Side-chain substitutions in a nanobody directed at the antitoxin HicB

The target is the antitoxin HicB from Bacteroidales, possibly a single domain of it: MKGLTMKTIKVIIEQAEHNYCAYLEGISGFTTIGSTIEELKANMCEVIKIMKDECEEHNYEFPEELKGEYELLYQMDVKSVLEFYTGIFTKAGLERITGINQKQLWHYASGGRRPRPEQALKIETALHKLGKELLSINL

The starting nanobody, numbered sequentially rather than by an antibody scheme, is: QLQLVESGGGLVQAGGSLRLSCTASGSAILMGWFRQGPGKEREFVASIFVISGYSYYVDSVKGRFTISRDNAKNTLYLQMNSLKSEDTAVYYCAARRINATKGYDHWGKGTRVTVSS

Backbone model:
Amino acid sequence: MKGLTMKTIKVIIEQAEHNYCAYLEGISGFTTIGSTIEELKANMCEVIKIMKDECEEHNYEFPEELKGEYELLYQMDVKSVLEFYTGIFTKAGLERITGINQKQLWHYASGGRRPRPEQALKIETALHKLGKELLSINL
Amino acid sequence: QLQLVESGGGLVQAGGSLRLSCTASGSAILMGWFRQGPGKEREFVASIFVISGYSYYVDSVKGRFTISRDNAKNTLYLQMNSLKSEDTAVYYCAARRINATKGYDHWGKGTRVTVSS
Repeated sequence: MKGLTMKTIKVIIEQAEHNYCAYLEGISGFTTIGSTIEELKANMCEVIKIMKDECEEHNYEFPEELKGEYELLYQMDVKSVLEFYTGIFTKAGLERITGINQKQLWHYASGGRRPRPEQALKIETALHKLGKELLSINL
Repeated sequence: QLQLVESGGGLVQAGGSLRLSCTASGSAILMGWFRQGPGKEREFVASIFVISGYSYYVDSVKGRFTISRDNAKNTLYLQMNSLKSEDTAVYYCAARRINATKGYDHWGKGTRVTVSS
């Protein structure tokens, strides 16, 4: 394949209670953690480098998808984000800030239904708006 | 900094089994086992990525040796089954931290394994 466009490899970020976990979608063996998103991204780059070194040194096959030029696209897992915030907000509170019905939010948080891109954006936008409001608090 | 302490070596008859342990005093991204037989250079045996559990083995031990970790105890294991005389060696635990500039940057003192016929 001629490289007229850079291939994109999706990195899924899961929010856990005390940190973030990330893995390459569709490519086994590339998992890391970080205390912040910035740290996580740096750690993923190092895991890929170290895996490449290990494969070369010991003559193991390195994933073809990671050879040549590519970019990493980091995307948070909606299920894990919602699971985390249902430990902080009530279901009614999450409905109020997102505009999404509580039952629907529960289906997303439990993994029973995957939100469409429009719904994922709605959740993201609401959380971003809340973050801006929180930063404006002066006590 | 990171300290590695091996244990579990000993004398075993061919066909037997041993489990080596390596307790780490800190975190690493990649851990492994190496061995050095009498009059030989140190050679790679197996490695494991700490978080993912993804593992590699030298061909001569595939199917017989298993590398694993107990995350709670920060302990690396090497389960060695169907041991052969050529497995006789000093076994070293090794680790590579996230910011290491090359290869494995921390090593244990080793534990001796002798396989008798």

All structures, and all verdicts on whether a change helps or harms binding, are computed rather than measured.

The first variant, F49M+R96Q, alters two binder residues that touch target Ile50. Phe49 also rests on target Met51, while Arg96 forms a salt bridge with target Asp53 and lies near the like charge of target Lys49. Predicted affinity falls, and the starting design remains the incumbent, the best so far. No reliable pose emerges; the missing ring, the missing charge or both could be responsible.

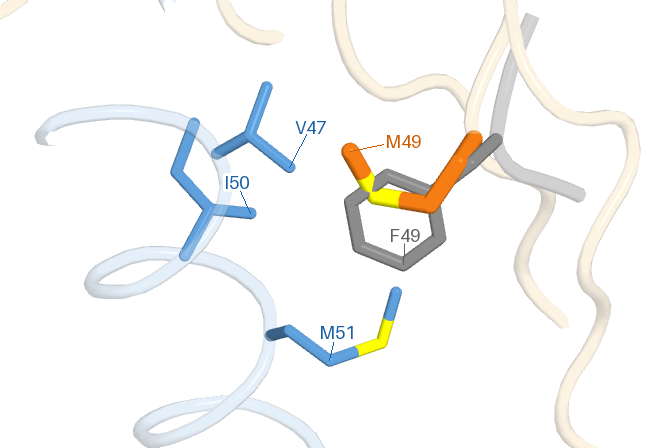
F49M is shown with the old side chain in gray, the new in orange, and target Val47, Ile50 and Met51 in blue. Throughout, dashed lines are the polar contacts of just the one model drawn; only those that persist from model to model count as bonds in the text.

Y54W+I98L changes binder Tyr54, which lies against target Gly29 and Met51, and binder Ile98, which meets target Asn43 and Glu46. This variant is predicted to bind worse. Its placement is uncertain, and the effect of the larger ring cannot be separated from that of the altered branching.

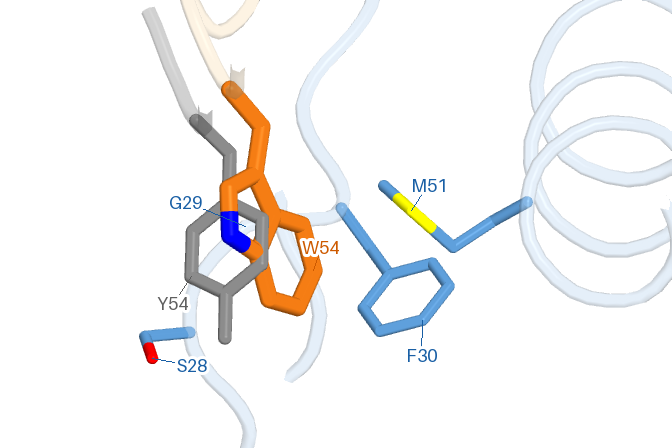
Y54W is shown beside target Ser28, Gly29, Phe30 and Met51.

I29V+I98H shortens binder Ile29, in contact with Val47 and Ile50 of the target helix, and exchanges Ile98, beside target Asn43 and Glu46, for histidine. Computed binding goes up, and both substitutions are carried forward. Val29 keeps the Ile50 contact, His98 packs against target Glu46 and hydrogen-bonds to it, and the backbone of binder Asn99 gains a hydrogen bond to the same glutamate. Better polar pairing with this acidic residue is a plausible cause, though neither substitution is tested alone.

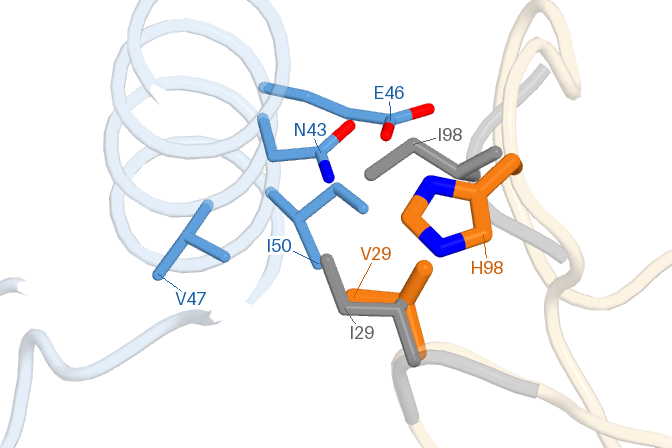
I29V+I98H is shown with target Asn43, Glu46, Val47 and Ile50.

In the new incumbent, binder Tyr54 touches Ser28 and Gly29 in a target loop, and Y54R replaces it with arginine. Predicted affinity falls. The complex cannot be modelled with confidence, but a flexible, charged chain may cover these small residues less well than a flat ring.

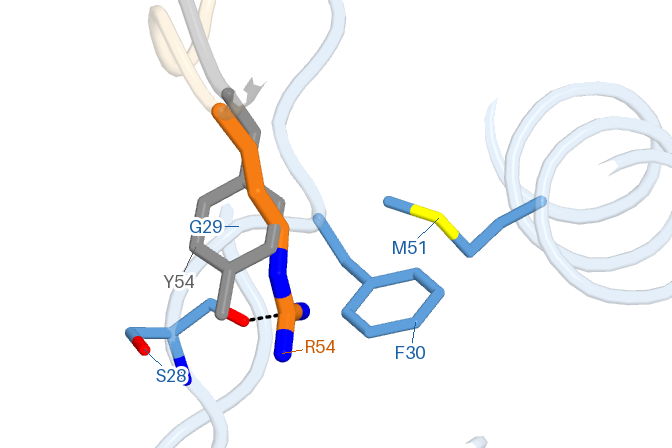
Y54R appears alongside target Ser28, Gly29, Phe30 and Met51.

H98S removes the binder histidine that lies on target Glu46 and hydrogen-bonds to it. Computed binding goes down sharply. There is no dependable structure to inspect; serine may simply be too short to fill the space or reach the glutamate.

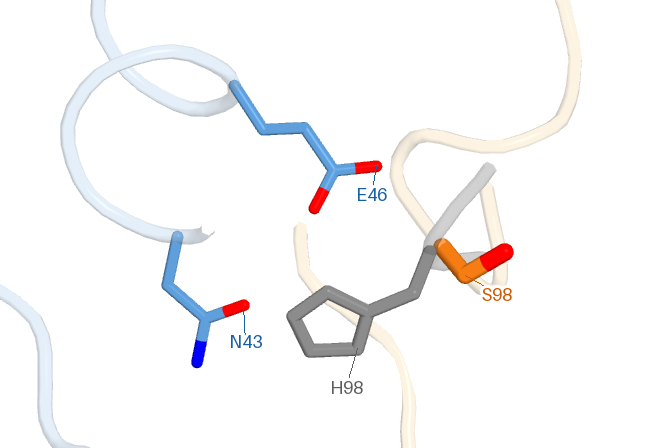
A superposition shows H98S near target Asn43 and Glu46.

A100N enlarges binder Ala100, which only grazes target Glu46. The variant is predicted to bind far worse and has no well-defined pose. So slight a contact does not explain the loss, which might instead reflect a change in the shape of the binder's own loop.

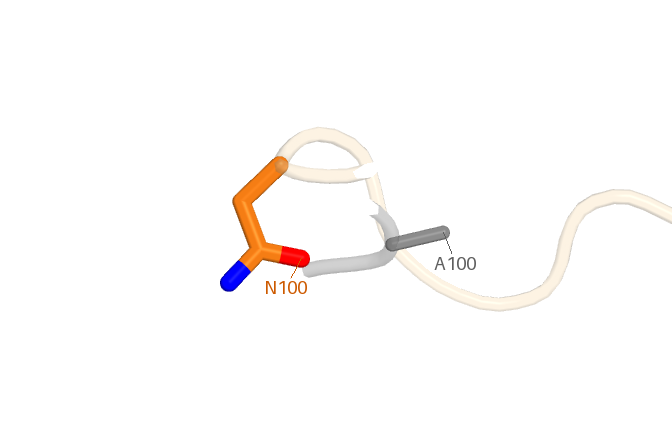
A superposition shows A100N, with no target residue close enough to be drawn.

N99A trims binder Asn99, whose hydrogen bond to target Glu46 comes from its backbone. Predicted affinity rises, and Ala99 joins Val29 and His98 in the incumbent. The backbone bond persists, and alanine now nestles against target Lys49 and Ile50. Binder Arg96 is no longer close to the positive charge of Lys49, while binder His98 loses its contacts with Glu46. A small nonpolar side chain probably fits the helix more closely, and reduced repulsion may help. The histidine's hydrogen bond appears dispensable here, so it may not be the whole explanation for H98S.

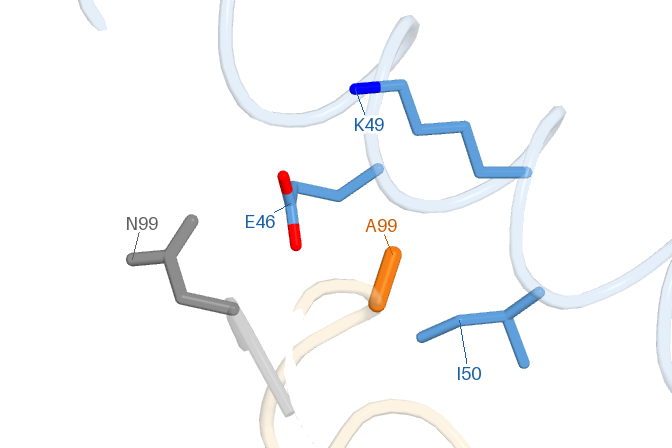
A superposition shows N99A with target Glu46, Lys49 and Ile50.

F49L+Y54F alters binder Phe49, now against target Ile50, Met51 and Glu54, and takes the hydroxyl from binder Tyr54, next to target Ser28 and Gly29. Computed binding goes down by a wide margin, leaving no trustworthy pose. Leucine may cover less of the helix than phenylalanine, but the lost hydroxyl could also contribute.

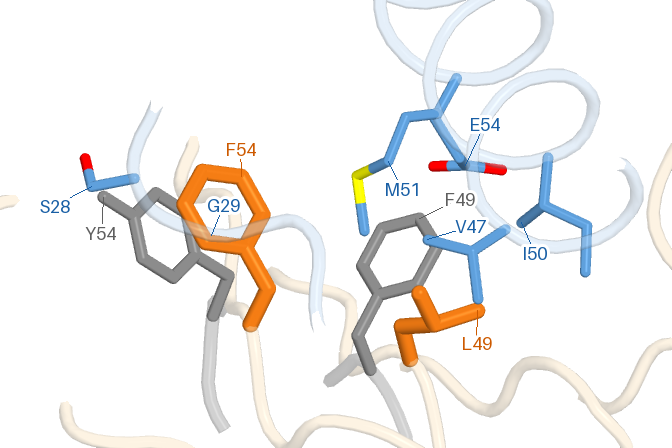
F49L+Y54F is shown with target Ser28, Gly29, Val47, Ile50, Met51 and Glu54.

L30Y+R96Y puts tyrosine in place of binder Leu30, which contacts target Ile50 and Glu54, and of binder Arg96, which touches Ile50 and pairs with target Asp53. The fall in predicted affinity is large. With the geometry unresolved, crowding at position 30 and loss of the salt bridge are both possible causes.

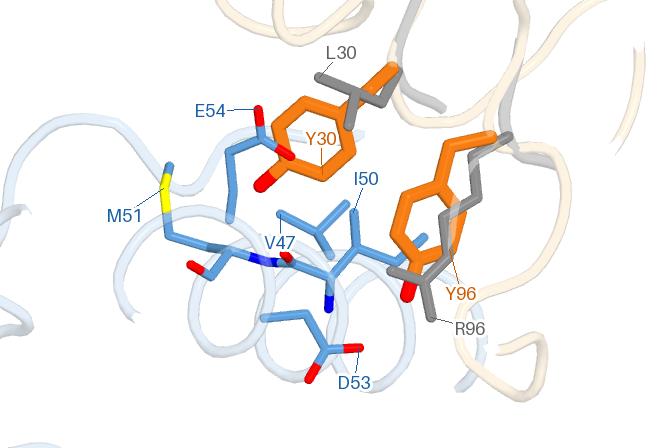
A superposition shows L30Y+R96Y with target Val47, Ile50, Met51, Asp53 and Glu54.

V29L+I51T lengthens binder Val29, on target Ile50, and introduces a smaller, polar residue at binder Ile51, which lies along Thr31, Thr32 and Ile33 of a target strand. The pair is predicted to bind worse. Leu29 reaches target Glu46 and Val47 as well as Ile50, and binder Ser52 gains a backbone hydrogen bond to target Thr31. However, Thr51 no longer reaches Ile33, and binder Tyr56 loses contact with target Glu54. The lost nonpolar packing on the strand may outweigh the gains, although leucine could itself fit poorly. New contacts evidently do not guarantee a better prediction.

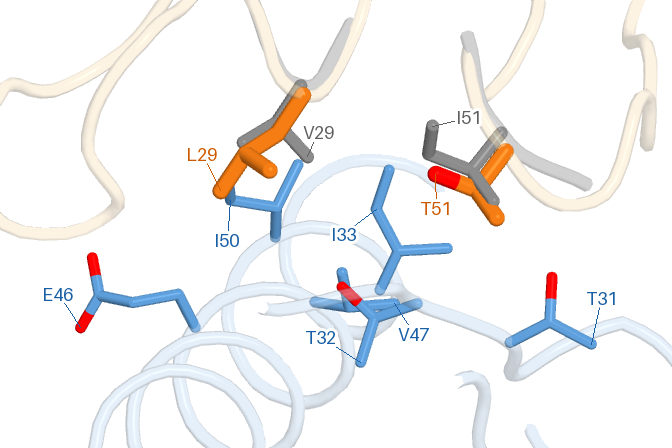
V29L+I51T is shown with target Thr31, Thr32, Ile33, Glu46, Val47 and Ile50.

I51S changes only the binder isoleucine that spans target Thr31 to Ile33. Predicted affinity falls steeply. Although no pose is secure, the result agrees with the threonine variant in suggesting that this strand needs a substantial nonpolar partner.

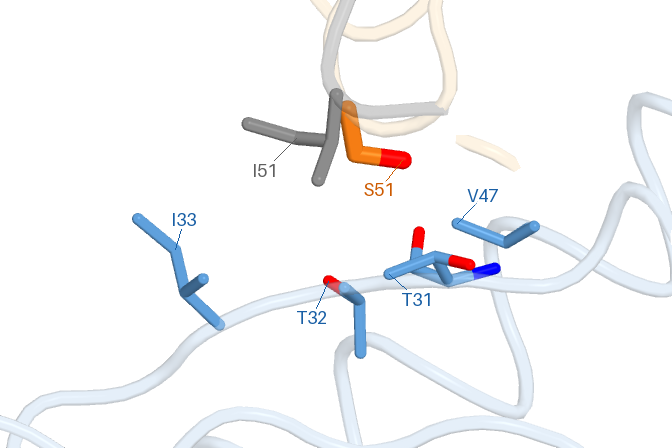
A superposition shows I51S with target Thr31, Thr32, Ile33 and Val47.

Binder Ser47 hydrogen-bonds to target Glu54, and S47Y replaces it with tyrosine. This variant is predicted to bind much worse and cannot be placed reliably. Tyrosine also has a hydroxyl, but carries it on a bulky ring that probably cannot fit where serine meets the glutamate.

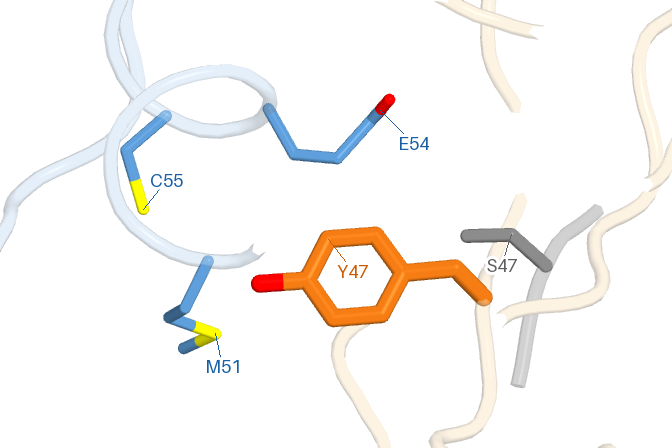
S47Y is shown next to target Met51, Glu54 and Cys55.

S52Q extends binder Ser52, which sits against target Gly29. Computed binding goes down markedly. The new contacts are uncertain, but glycine allows a close approach to the target backbone, which may leave little room for glutamine.

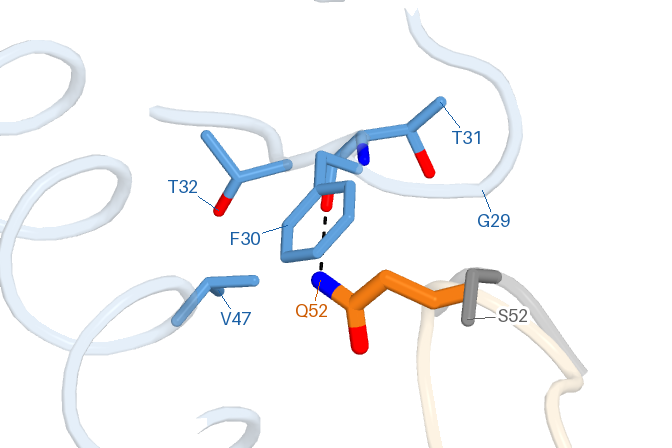
S52Q appears with target Gly29, Phe30, Thr31, Thr32 and Val47.

F49M, now made alone, removes the binder ring that covers target Ile50, Met51 and Glu54. A large fall in predicted affinity follows, with no convincing pose. Methionine is also nonpolar, so the broad, rigid shape of phenylalanine seems to matter, consistent with both earlier variants that replace it.

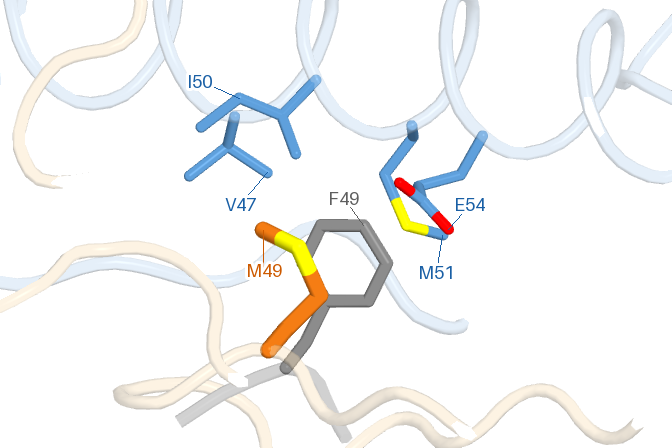
F49M is shown against target Val47, Ile50, Met51 and Glu54.

R96M replaces the binder arginine that leans on target Ile50 and forms the salt bridge with target Asp53. Computed binding goes down greatly, and the arrangement of the complex is unclear. Methionine keeps much of the length but none of the charge, which points to the salt bridge; the glutamine and tyrosine variants lack that charge too.

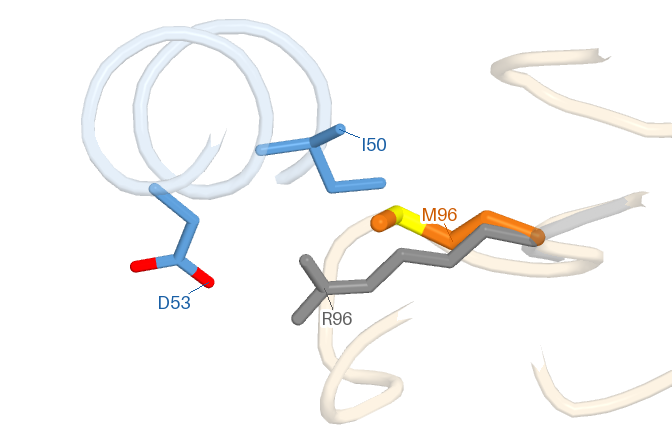
A superposition shows R96M with target Ile50 and Asp53.

Y56W enlarges binder Tyr56, which contacts target Glu54 and Tyr60. The variant is predicted to bind far worse. No firm pose is available, but the fused rings of tryptophan may be too wide for this site.

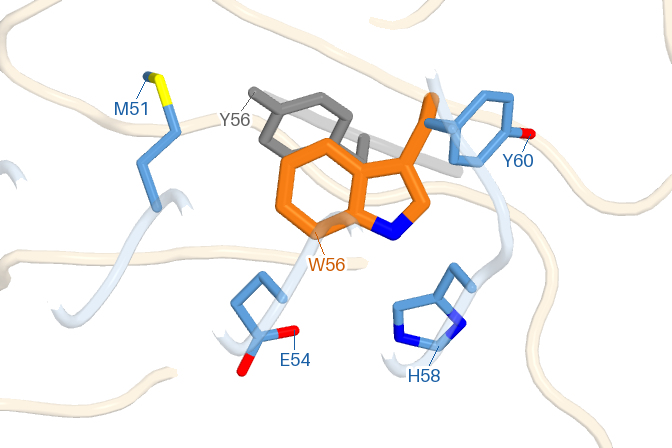
Y56W is shown with target Met51, Glu54, His58 and Tyr60.

Y56F removes the hydroxyl from the same binder tyrosine, beside target Glu54 and Tyr60. Predicted affinity rises, and the variant becomes the incumbent. Phe56 retains both contacts and adds target Met51, Cys55 and His58, while binder Tyr54 loses touch with target Ser28. A smaller, less polar ring probably settles more snugly against the helix, which would also account for the tryptophan result.

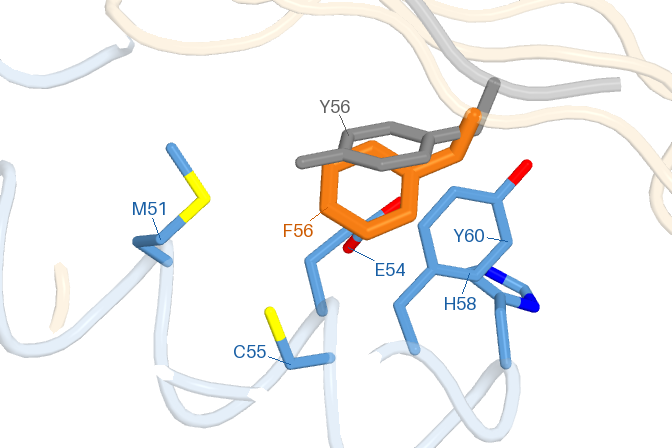
Y56F is shown with target Met51, Glu54, Cys55, His58 and Tyr60.

The best design overall carries I29V+Y56F+I98H+N99A and is predicted to bind far better than the starting nanobody, with a confidently modelled interface. Its sequence is: QLQLVESGGGLVQAGGSLRLSCTASGSAVLMGWFRQGPGKEREFVASIFVISGYSFYVDSVKGRFTISRDNAKNTLYLQMNSLKSEDTAVYYCAARRHAATKGYDHWGKGTRVTVSS

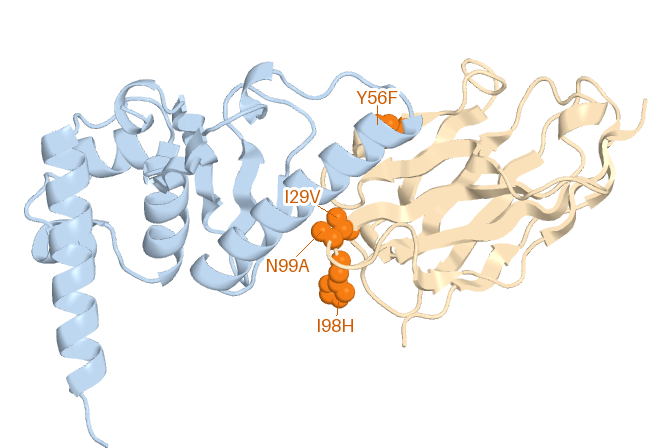
The whole final complex is shown with the target in pale blue, the binder in pale orange, and side chains that differ from the start as orange spheres.

The predictions favor a binder that covers the target helix around Ile50 and Met51 with closely fitting nonpolar side chains: phenylalanine at binder positions 49 and 56 and a small alanine at 99, supported by Val29 and Leu30. Beside the helix, they favor isoleucine at binder position 51 for the target strand, with a small Ser52 and an aromatic Tyr54 at target Gly29. Binder Phe44 on target His58, and the backbone bond from binder Tyr57 to target Tyr60, extend the modelled interface but are untested.

The favored binder also gives the helix's acidic residues polar partners. Target Asp53 pairs with binder Arg96, target Glu54 with binder Ser47 and the untested Tyr104, and target Glu46 with the backbone of binder Ala99. Histidine is preferred to serine at binder position 98, and alanine to asparagine at 100, although the final contacts explain neither preference. The changes to avoid, on these predictions, are added bulk at binder positions 47, 52 and 56, a small polar residue at 51, arginine at 54, and loss of either the ring at 49 or the positive charge at 96.